# Nanobody variants against a putative transcriptional regulator from Marinitoga

The target was a putative transcriptional regulator from Marinitoga, possibly a single domain of the full protein. The site lay mainly on its last helix and the C-terminal tail that follows, together with a patch from nearer the N-terminus.

Target sequence: MLEELMKILADKTRLRILNLLFYRPHCVCELTKILDLPQSTVSRHISKMRLIGIIMPKKMGTLTKYSINDKIANKFIFFNYLKHDLFNEYSEDIERSKEYVVLDNNCNL

Starting nanobody: QLQLVESGGGLVQAGGSMRLSCAASRNVDIYAAGWHRQAPGKQRELVAKIARRRTNYADSVKGRFTISRDNTKNTVYLQMNSLKVEDTAVYYCSAIDMSDFNTYWGQGTQVTVSS

Backbone model:
């Protein structure tokens, strides 16, 4: 578990996604807009993170949002420090998260 | 839980104006808010939303409707001008609570635009 988790964390895009999901739940379209990346790229990273269980989906009507899996995050003390460091490193992503909000079931920004 | 209460709906003649208000049942920080509407036999559609200072509008209401918020009253408004018969619907307020990032919905207020 720990080794696979570290391999997932060793990627800038996945660290940026993790930071955003520590902040609040996000759908893929929010993430693509905030990160300025193609949807296929974001979806691929989400799939890898979901496979190891660090994030989990939550269906909200027809919309799927992703959140941190607290069961996994709470197993490792370092996540508290990682959360703080990611927030400071990628603060511009957090500012964009405050503006690009999907409020309906259809991923409209 | 958090309750949202819409007010300001009713009957108005085409070309007229109306202002809808949405207030939280208790003092709470609103992260994002919006207005949706549902006409009989149609799906609920997003009309307007506001997150921080960014606003978005459905094409059918651009230039006629304005969403705003009053931070001191924890209230969200929808100013509707140049109303058309096709604007007739039940209007629902929605908001994301900053404390839990859950979306909450009001019970709706009827807007009827007569010709």
């Amino acid at each position: 578990m720990l080794e696979e988790l570290m391999k997932i964390l060793a990627d800038k895009t996945r660290l940026r996604i993790l930071n955003l999901l520590f902040y609040r739940p996000h759908c893929v379209c929010e993430l693509t807009k905030i990160l300025d990346l193609p949807q296929s790229t974001v979806s691929r990273h989400i799939s890898k993170m979901r496979l190891i269980g660090i994030i989990m989906p939550k269906k909200m009507g027809t919309l799927t949002k992703y959140s941190i899996n607290d069961k996994i995050a709470n197993k490792f003390i370092f996540f508290n420090y990682l959360k703080h460091d990611l927030f400071n490193e990628y603060s511009e992503d957090i500012e964009r998260s405050k503006e690009y909000v999907v409020l309906d079931n259809n991923c409209n920004l | 839980q958090l309750q949202l209460v819409e007010s300001g709906g009713g009957l108005v003649q085409a070309g007229g104006s109306m202002r809808l208000s949405c207030a939280a049942s208790r003092n709470v920080d609103i992260y994002a808010a919006g207005w949706h509407r549902q006409a009989p036999g149609k799906q609920r559609e997003l009309v307007a939303k506001i997150a921080r200072r960014r606003t978005n509008y459905a094409d059918s209401v651009k230039g006629r409707f304005t969403i705003s918020r009053d931070n001191t009253k924890n209230t969200v408004y929808l100013q509707m001008n140049s109303l058309k018969v096709e604007d007739t619907a039940v209007y629902y307020c929605s908001a994301i609570d900053m404390s839990d990032f859950n979306t909450y919905w009001g019970q709706g207020t009827q807007v009827t635009v007569s010709s």

Structures and outcomes alike were computed rather than measured, with every statement about binding resting on a prediction for the interface. Residues are numbered sequentially along each chain, without an antibody numbering scheme.

The starting nanobody, which served as the first running best, used all three CDRs. CDR1 reached target Tyr23, Arg24 and Lys98, CDR2 ran along the helix and tail, and CDR3 met target Arg24, Pro25 and Leu103.

## 1. Y31L/R54K/F101L

Y31L/R54K/F101L was predicted to weaken binding greatly relative to the start. Binder Tyr31 had lain against target Tyr23, Arg24 and Lys98, binder Arg54 against target Glu99 and Tyr100, and binder Phe101 against target Arg24 and Pro25. The variant could not be placed reliably, and with three contact points altered together, no single mutation could be blamed.

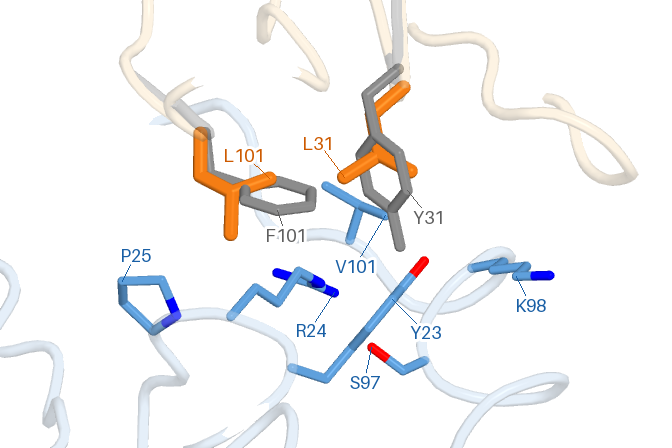
Y31L and F101L laid onto the earlier pose near target Tyr23, Arg24 and Pro25, with old side chains gray, new ones orange and target residues blue. Here and below, any dashes link polar atoms that lie close in one sampled model; a bond that most other predictions lack is treated as absent in the text.

## 2. K49W

K49W scored far below the start. In CDR2, Lys49 had hydrogen-bonded to the backbone of target Val101 and Asn108 while resting against target Leu103 and Leu109. No dependable pose emerged with tryptophan, whose rigid ring probably could not bridge two parts of the tail as a slender, amine-tipped lysine did.

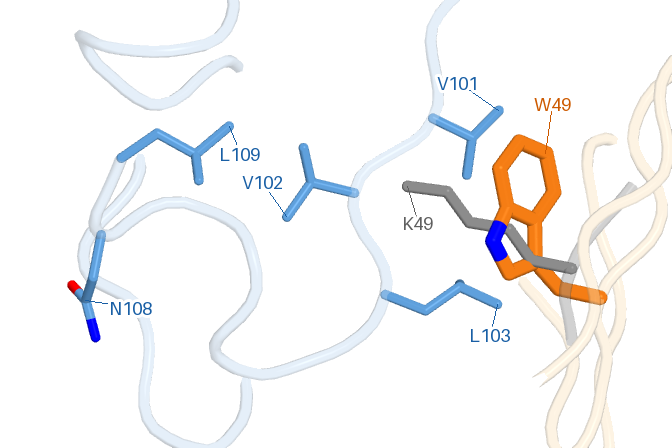
K49W beside target Val101, Leu103, Asn108 and Leu109.

## 3. Y31N/R54Y/N56D

Predicted binding was much weaker with Y31N/R54Y/N56D. The binder gave up the ring at position 31 and the arginine beside target Glu99, and gained an acid where Asn56 had grazed the target's terminal Leu109. The pose was uncertain, but a more negative CDR2 may have suited this acidic stretch poorly.

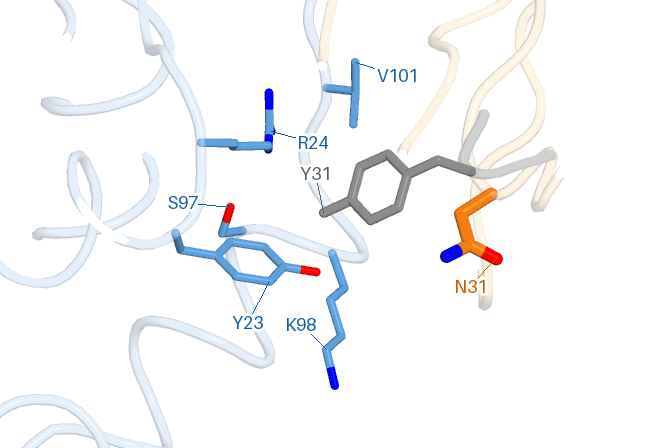
Y31N with target Tyr23, Arg24, Ser97 and Lys98.

## 4. A33T/R54L/I96F

A33T/R54L/I96F was computed to be highly unfavorable. Binder Ile96 had packed against target Leu103, which binder Ala33 also brushed, so enlarging both may have crowded that leucine. R54L meanwhile removed a positive charge beside target Glu99. Without a trustworthy model of the complex, both explanations remained inferences.

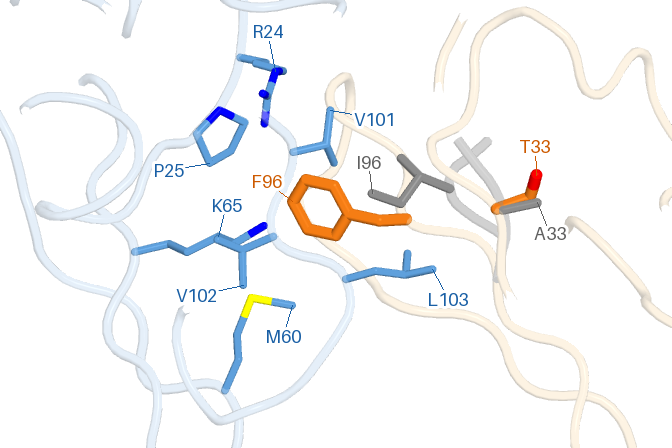
I96F and A33T laid onto the earlier pose, with target Pro25, Val101 and Leu103.

## 5. D29P/S94A/N102P

D29P/S94A/N102P left predicted binding essentially unchanged and was not carried forward. Binder position 29 made no persistent contact either way. Ala94 sat more closely against target Leu103 than serine had, while Pro102 lost the asparagine's faint contact with target Lys58. New hydrogen bonds joined binder His36 to target Asp104 and binder Thr103 to the target's Leu103 backbone, yet brought no net gain.

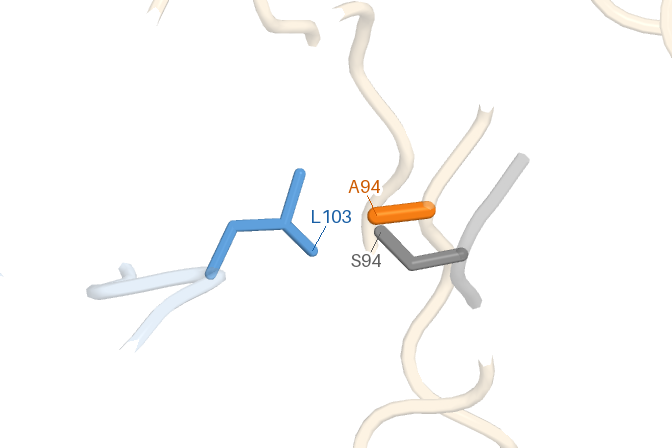
S94A next to target Leu103.

## 6. G34V

The G34V variant was predicted to bind far more weakly than the start. Gly34 in CDR1 had only just reached target Leu103. Although the variant had no reliable pose, a branched side chain here plausibly took up room that the target leucine needed.

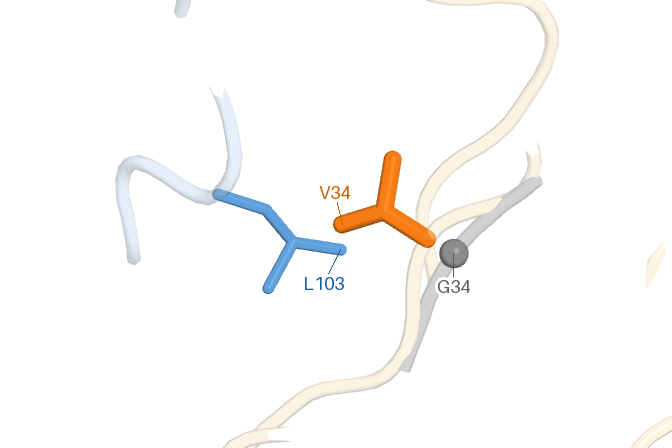
G34V laid onto the earlier pose beside target Leu103.

## 7. Y31K

Y31K was predicted to weaken binding sharply. Besides its packing, binder Tyr31 had made hydrogen bonds to target Arg24 and to the backbone of target Ser97 and Lys98. Lysine would put a positive charge between two basic target residues, so repulsion was a reasonable explanation, though its contacts could not be modelled with confidence.

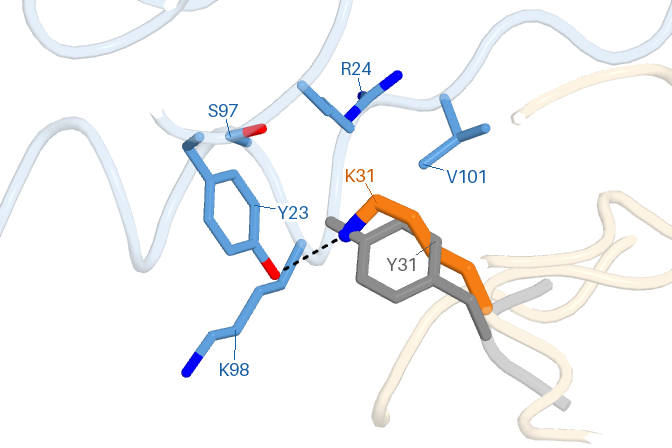
Y31K among target Tyr23, Arg24, Ser97 and Lys98.

## 8. A32W/A51V/R54L

A32W/A51V/R54L scored far below the start. Both binder alanines had fitted against target Val101, with Ala51 also meeting target Glu99, and larger side chains may have held the nanobody away from that surface. Losing binder Arg54 from beside target Glu99 and Tyr100 could have contributed too. No convincing pose was available to check either idea.

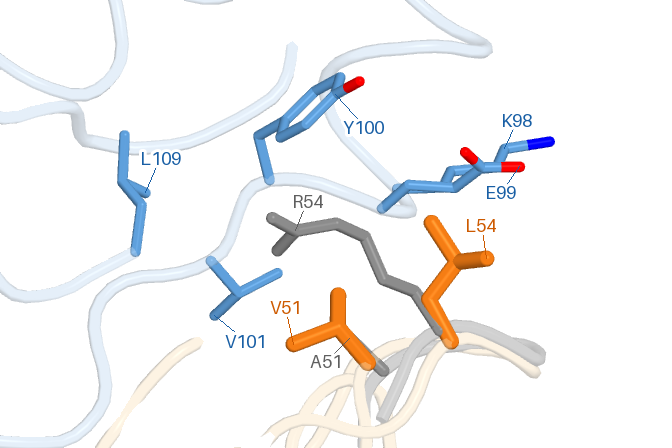
A51V and R54L laid onto the earlier pose near target Glu99, Tyr100 and Val101.

## 9. R52K/S94T/F101P

With R52K/S94T/F101P, predicted binding was weaker. Binder Arg52 had formed a salt bridge with target Glu95 and leaned on target Lys98 and Glu99. Lysine kept the charge with less reach, threonine added bulk near target Leu103, and proline removed the aromatic ring that had covered target Arg24 and Pro25. Any of these might have mattered, and the variant's placement was unresolved.

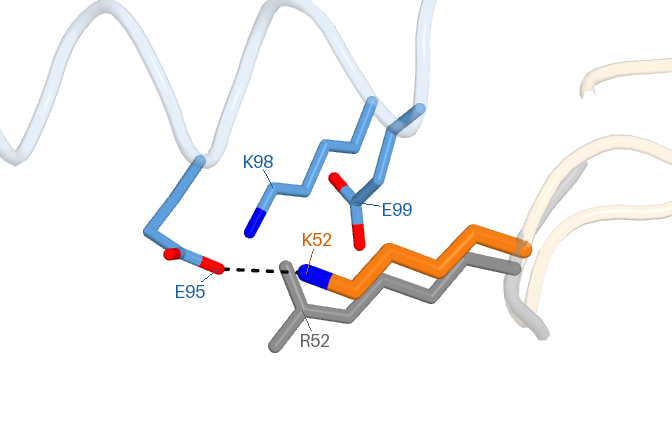
R52K with target Glu95, Lys98 and Glu99.

## 10. Y31L

Y31L alone was predicted to strengthen binding greatly, and it became the running best. Binder Leu31 kept the packing against target Arg24 and Lys98 and reached target Val101, while giving up target Tyr23 and the tyrosine's hydrogen bonds. Binder Lys49 also lost its contact with target Leu109.

A better nonpolar fit near target Val101 may have outweighed those losses. The result also suggested that the drop in variant 1 involved R54K, F101L or both.

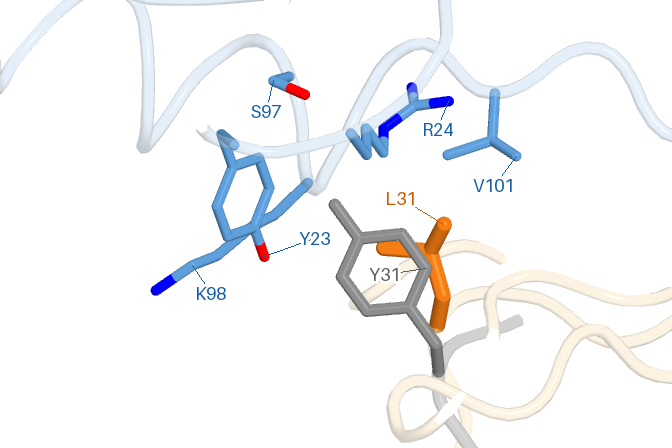
Y31L among target Tyr23, Arg24, Lys98 and Val101.

## 11. S94R

Adding S94R to the Leu31 design was computed to be strongly unfavorable. Binder Ser94 had sat at the edge of target Leu103, where alanine had been tolerated in variant 5. Arginine gave no credible pose, probably because it was too long and too polar for the space around that leucine.

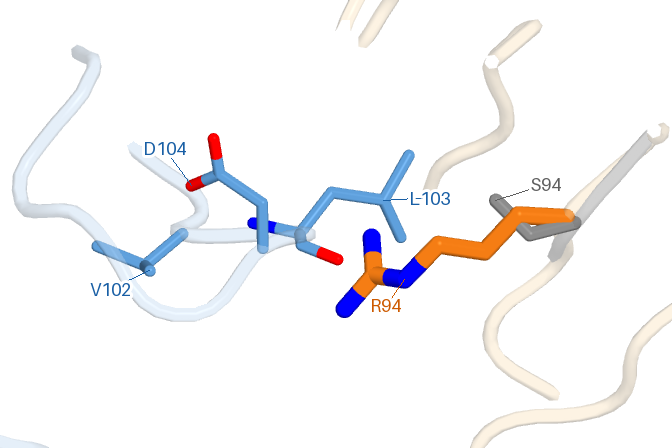
S94R laid onto the earlier pose near target Val102, Leu103 and Asp104.

## 12. M98R

M98R scored about level with the running best and was not kept. In CDR3, Met98 had only skimmed target Tyr23. Arginine formed a hydrogen bond to that residue but also brought its charge close to target Lys98, and the two effects may have cancelled.

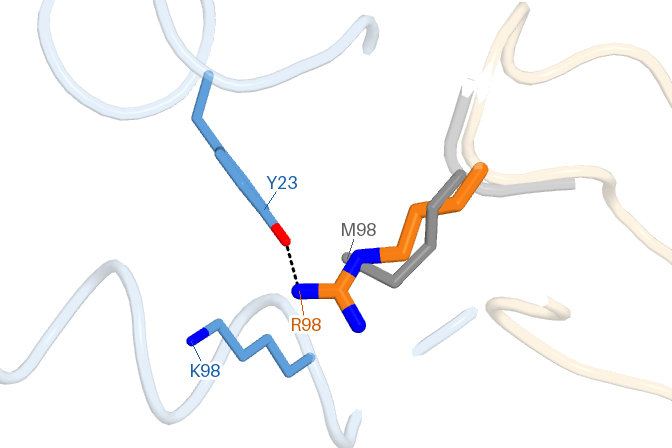
M98R near target Tyr23 and Lys98.

## 13. A33R

A33R made predicted binding much weaker. Binder Ala33 was another small residue in glancing contact with target Leu103. The variant's pose was unreliable, but the outcome echoed G34V and S94R, suggesting little spare room around this leucine.

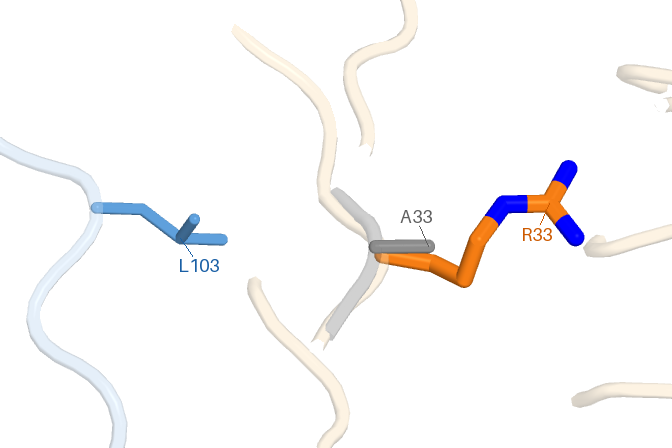
A33R beside target Leu103.

## 14. L31Y/M98R/T103L

The L31Y/M98R/T103L variant was predicted to bind more tightly than the Leu31 design, and all three mutations passed into the running best. The restored binder Tyr31 sat differently than at the start, hydrogen-bonding to target Tyr23 and Arg24 and packing against both as well as target Val101. Binder Arg98 merely brushed target Tyr23, and binder Lys49 regained target Leu109.

The binder's new Leu103 lightly touched target Met60 in addition to the target's own Leu103. Because tyrosine had earlier scored far below leucine and M98R had been neutral, T103L was a plausible contributor, but no variant isolated it.

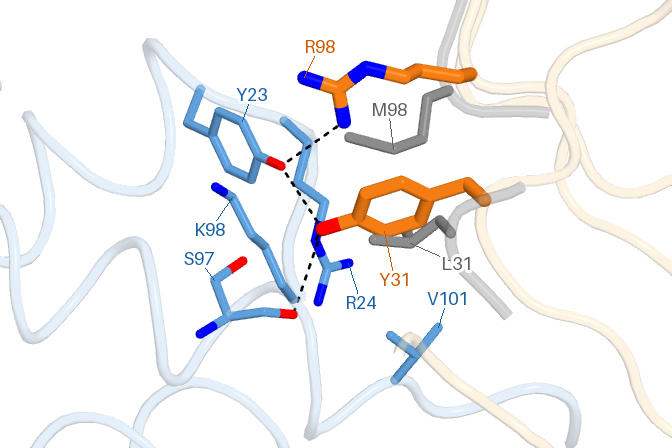
L31Y and M98R with target Tyr23, Arg24, Lys98 and Val101.

## 15. Y31N/R54H/L103R

Y31N/R54H/L103R scored far below the new running best. It removed the binder ring lying against target Tyr23, Arg24 and Val101, and replaced binder Arg54, which had met target Glu99 and Tyr100 and hydrogen-bonded to the target's Leu109 backbone. It also introduced a charge near the nonpolar target Met60 and Leu103. Each change could have been costly, and no clear binding geometry emerged.

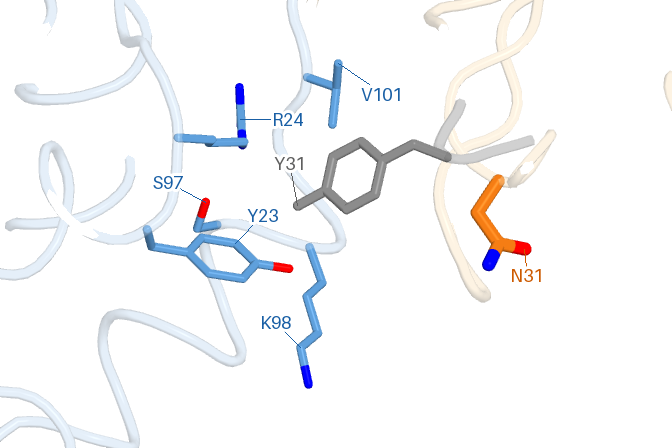
Y31N laid onto the earlier pose among target Tyr23, Arg24 and Val101.

## 16. L103Y

L103Y was predicted to weaken binding. Where the binder's leucine had made only light contact, tyrosine packed against target Met60, Leu63 and Leu103 and hydrogen-bonded to the backbone of target Val102 and Leu103. Binder His36 did lose its packing against target Leu103, but overall the contacts did not explain the decline.

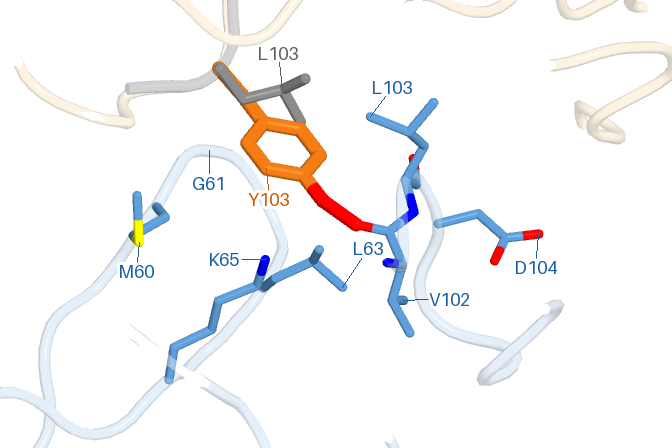
L103Y with target Met60, Leu63, Val102 and Leu103.

## 17. Y31W

Y31W was computed to be unfavorable. The tryptophan lay against target Tyr23, Arg24 and Lys98 but lacked the tyrosine's hydrogen bonds and its contact with target Val101, and binder Leu46 came away from target Asp104. Since leucine had done well at position 31 without hydrogen bonds, the larger ring's fit and the missing valine contact seemed the likelier causes.

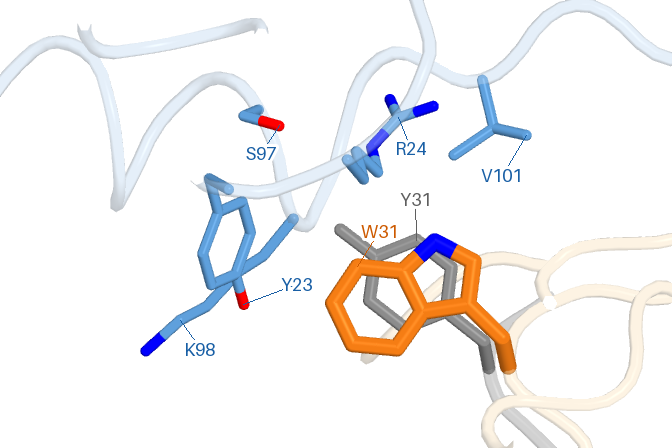
Y31W among target Tyr23, Arg24, Lys98 and Val101.

## 18. Y31F/R98Q/L103I

Predicted binding was stronger with Y31F/R98Q/L103I, which became the running best. Binder Phe31 gave up the tyrosine's hydrogen bonds but contacted target Tyr23, Arg24, Lys98 and Val101 together. Binder Gln98 made no lasting contact, and binder Ile103 settled against target Met60 and Leu103, which leucine had only grazed.

Elsewhere, binder His36 shifted its packing from target Leu103 to Asp104, binder Leu46 left that aspartate, and binder Lys49 left target Leu109. Improved nonpolar packing was a plausible source of the gain, though the credit belonged to the three mutations as a set.

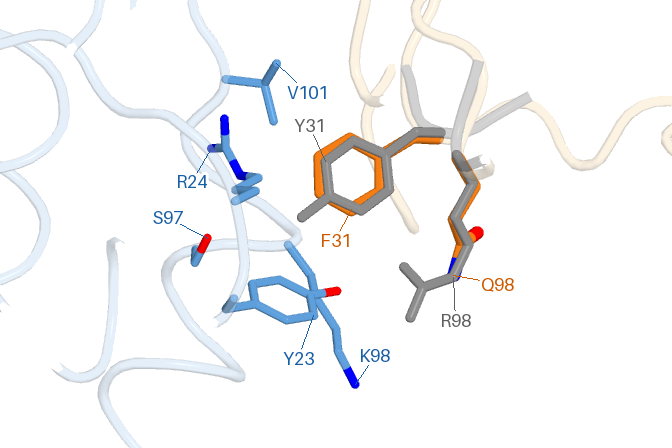
Y31F and R98Q with target Tyr23, Arg24, Lys98 and Val101.

## 19. F101D

F101D scored far below the running best. Binder Phe101 had covered target Arg24 and Pro25, whereas aspartate kept only the proline contact and formed no salt bridge with the arginine. Binder Asn102 also lost its hydrogen bond to target Lys58. Target Arg24 apparently served better here as a surface for a ring than as a partner for an acid.

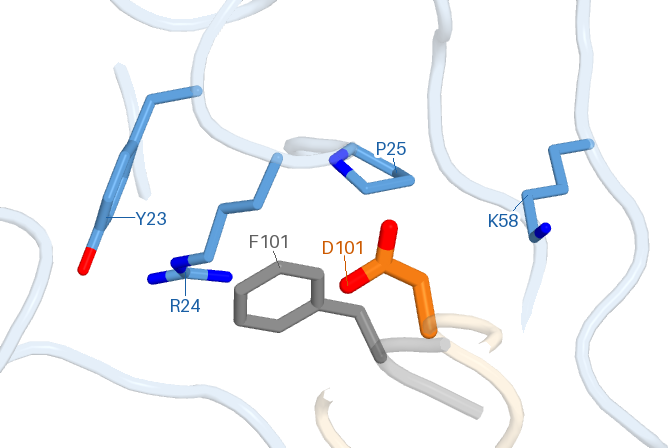
F101D near target Arg24, Pro25 and Lys58.

## The best design and what the target wants

The best design overall was variant 18, which differed from the start by Y31F/M98Q/T103I. It was predicted to bind far more tightly than the start, and its interface was modelled with confidence.

Final nanobody: QLQLVESGGGLVQAGGSMRLSCAASRNVDIFAAGWHRQAPGKQRELVAKIARRRTNYADSVKGRFTISRDNTKNTVYLQMNSLKVEDTAVYYCSAIDQSDFNIYWGQGTQVTVSS

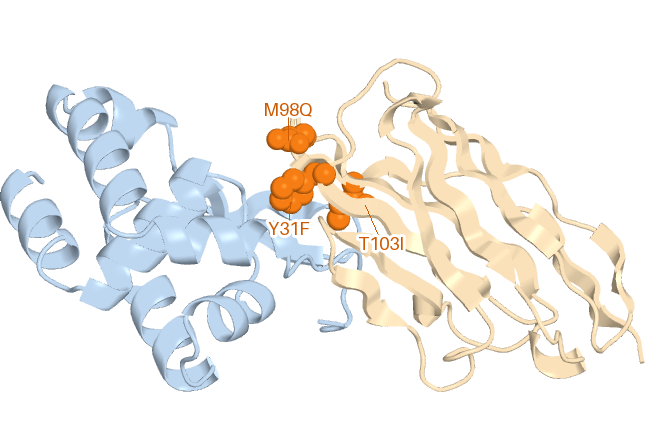
The whole final complex, with the target pale blue, the binder pale orange and the side chains that differ from the start as orange spheres.

The predictions favored hydrophobic side chains around target Arg24. At binder position 31, the leucine, tyrosine and phenylalanine of the improved designs all also reached target Val101, whereas lysine and tryptophan scored lower, as did the combinations containing asparagine. At binder position 101 they favored phenylalanine lying over target Arg24 and Pro25, and strongly disfavored aspartate.

Around target Leu103, the preferred arrangement was small residues at binder positions 33, 34 and 94, with Ile96 alongside. An aliphatic residue at binder position 103 extended that patch to target Met60, and tyrosine there scored below leucine despite its extra contacts. Binder position 98 appeared comparatively permissive.

Along the helix and tail, the best model kept binder Lys49 bonded to the target backbone, Arg52 paired with target Glu95 and Glu99, and Arg54 against target Glu99 and Tyr100, with the small binder Ala32 and Ala51 next to target Val101. Of these, only Lys49 was tested alone. Above all, the predictions argued against crowding target Leu103, putting a bulky ring in place of binder Lys49, or introducing a charge at binder position 31 or 101.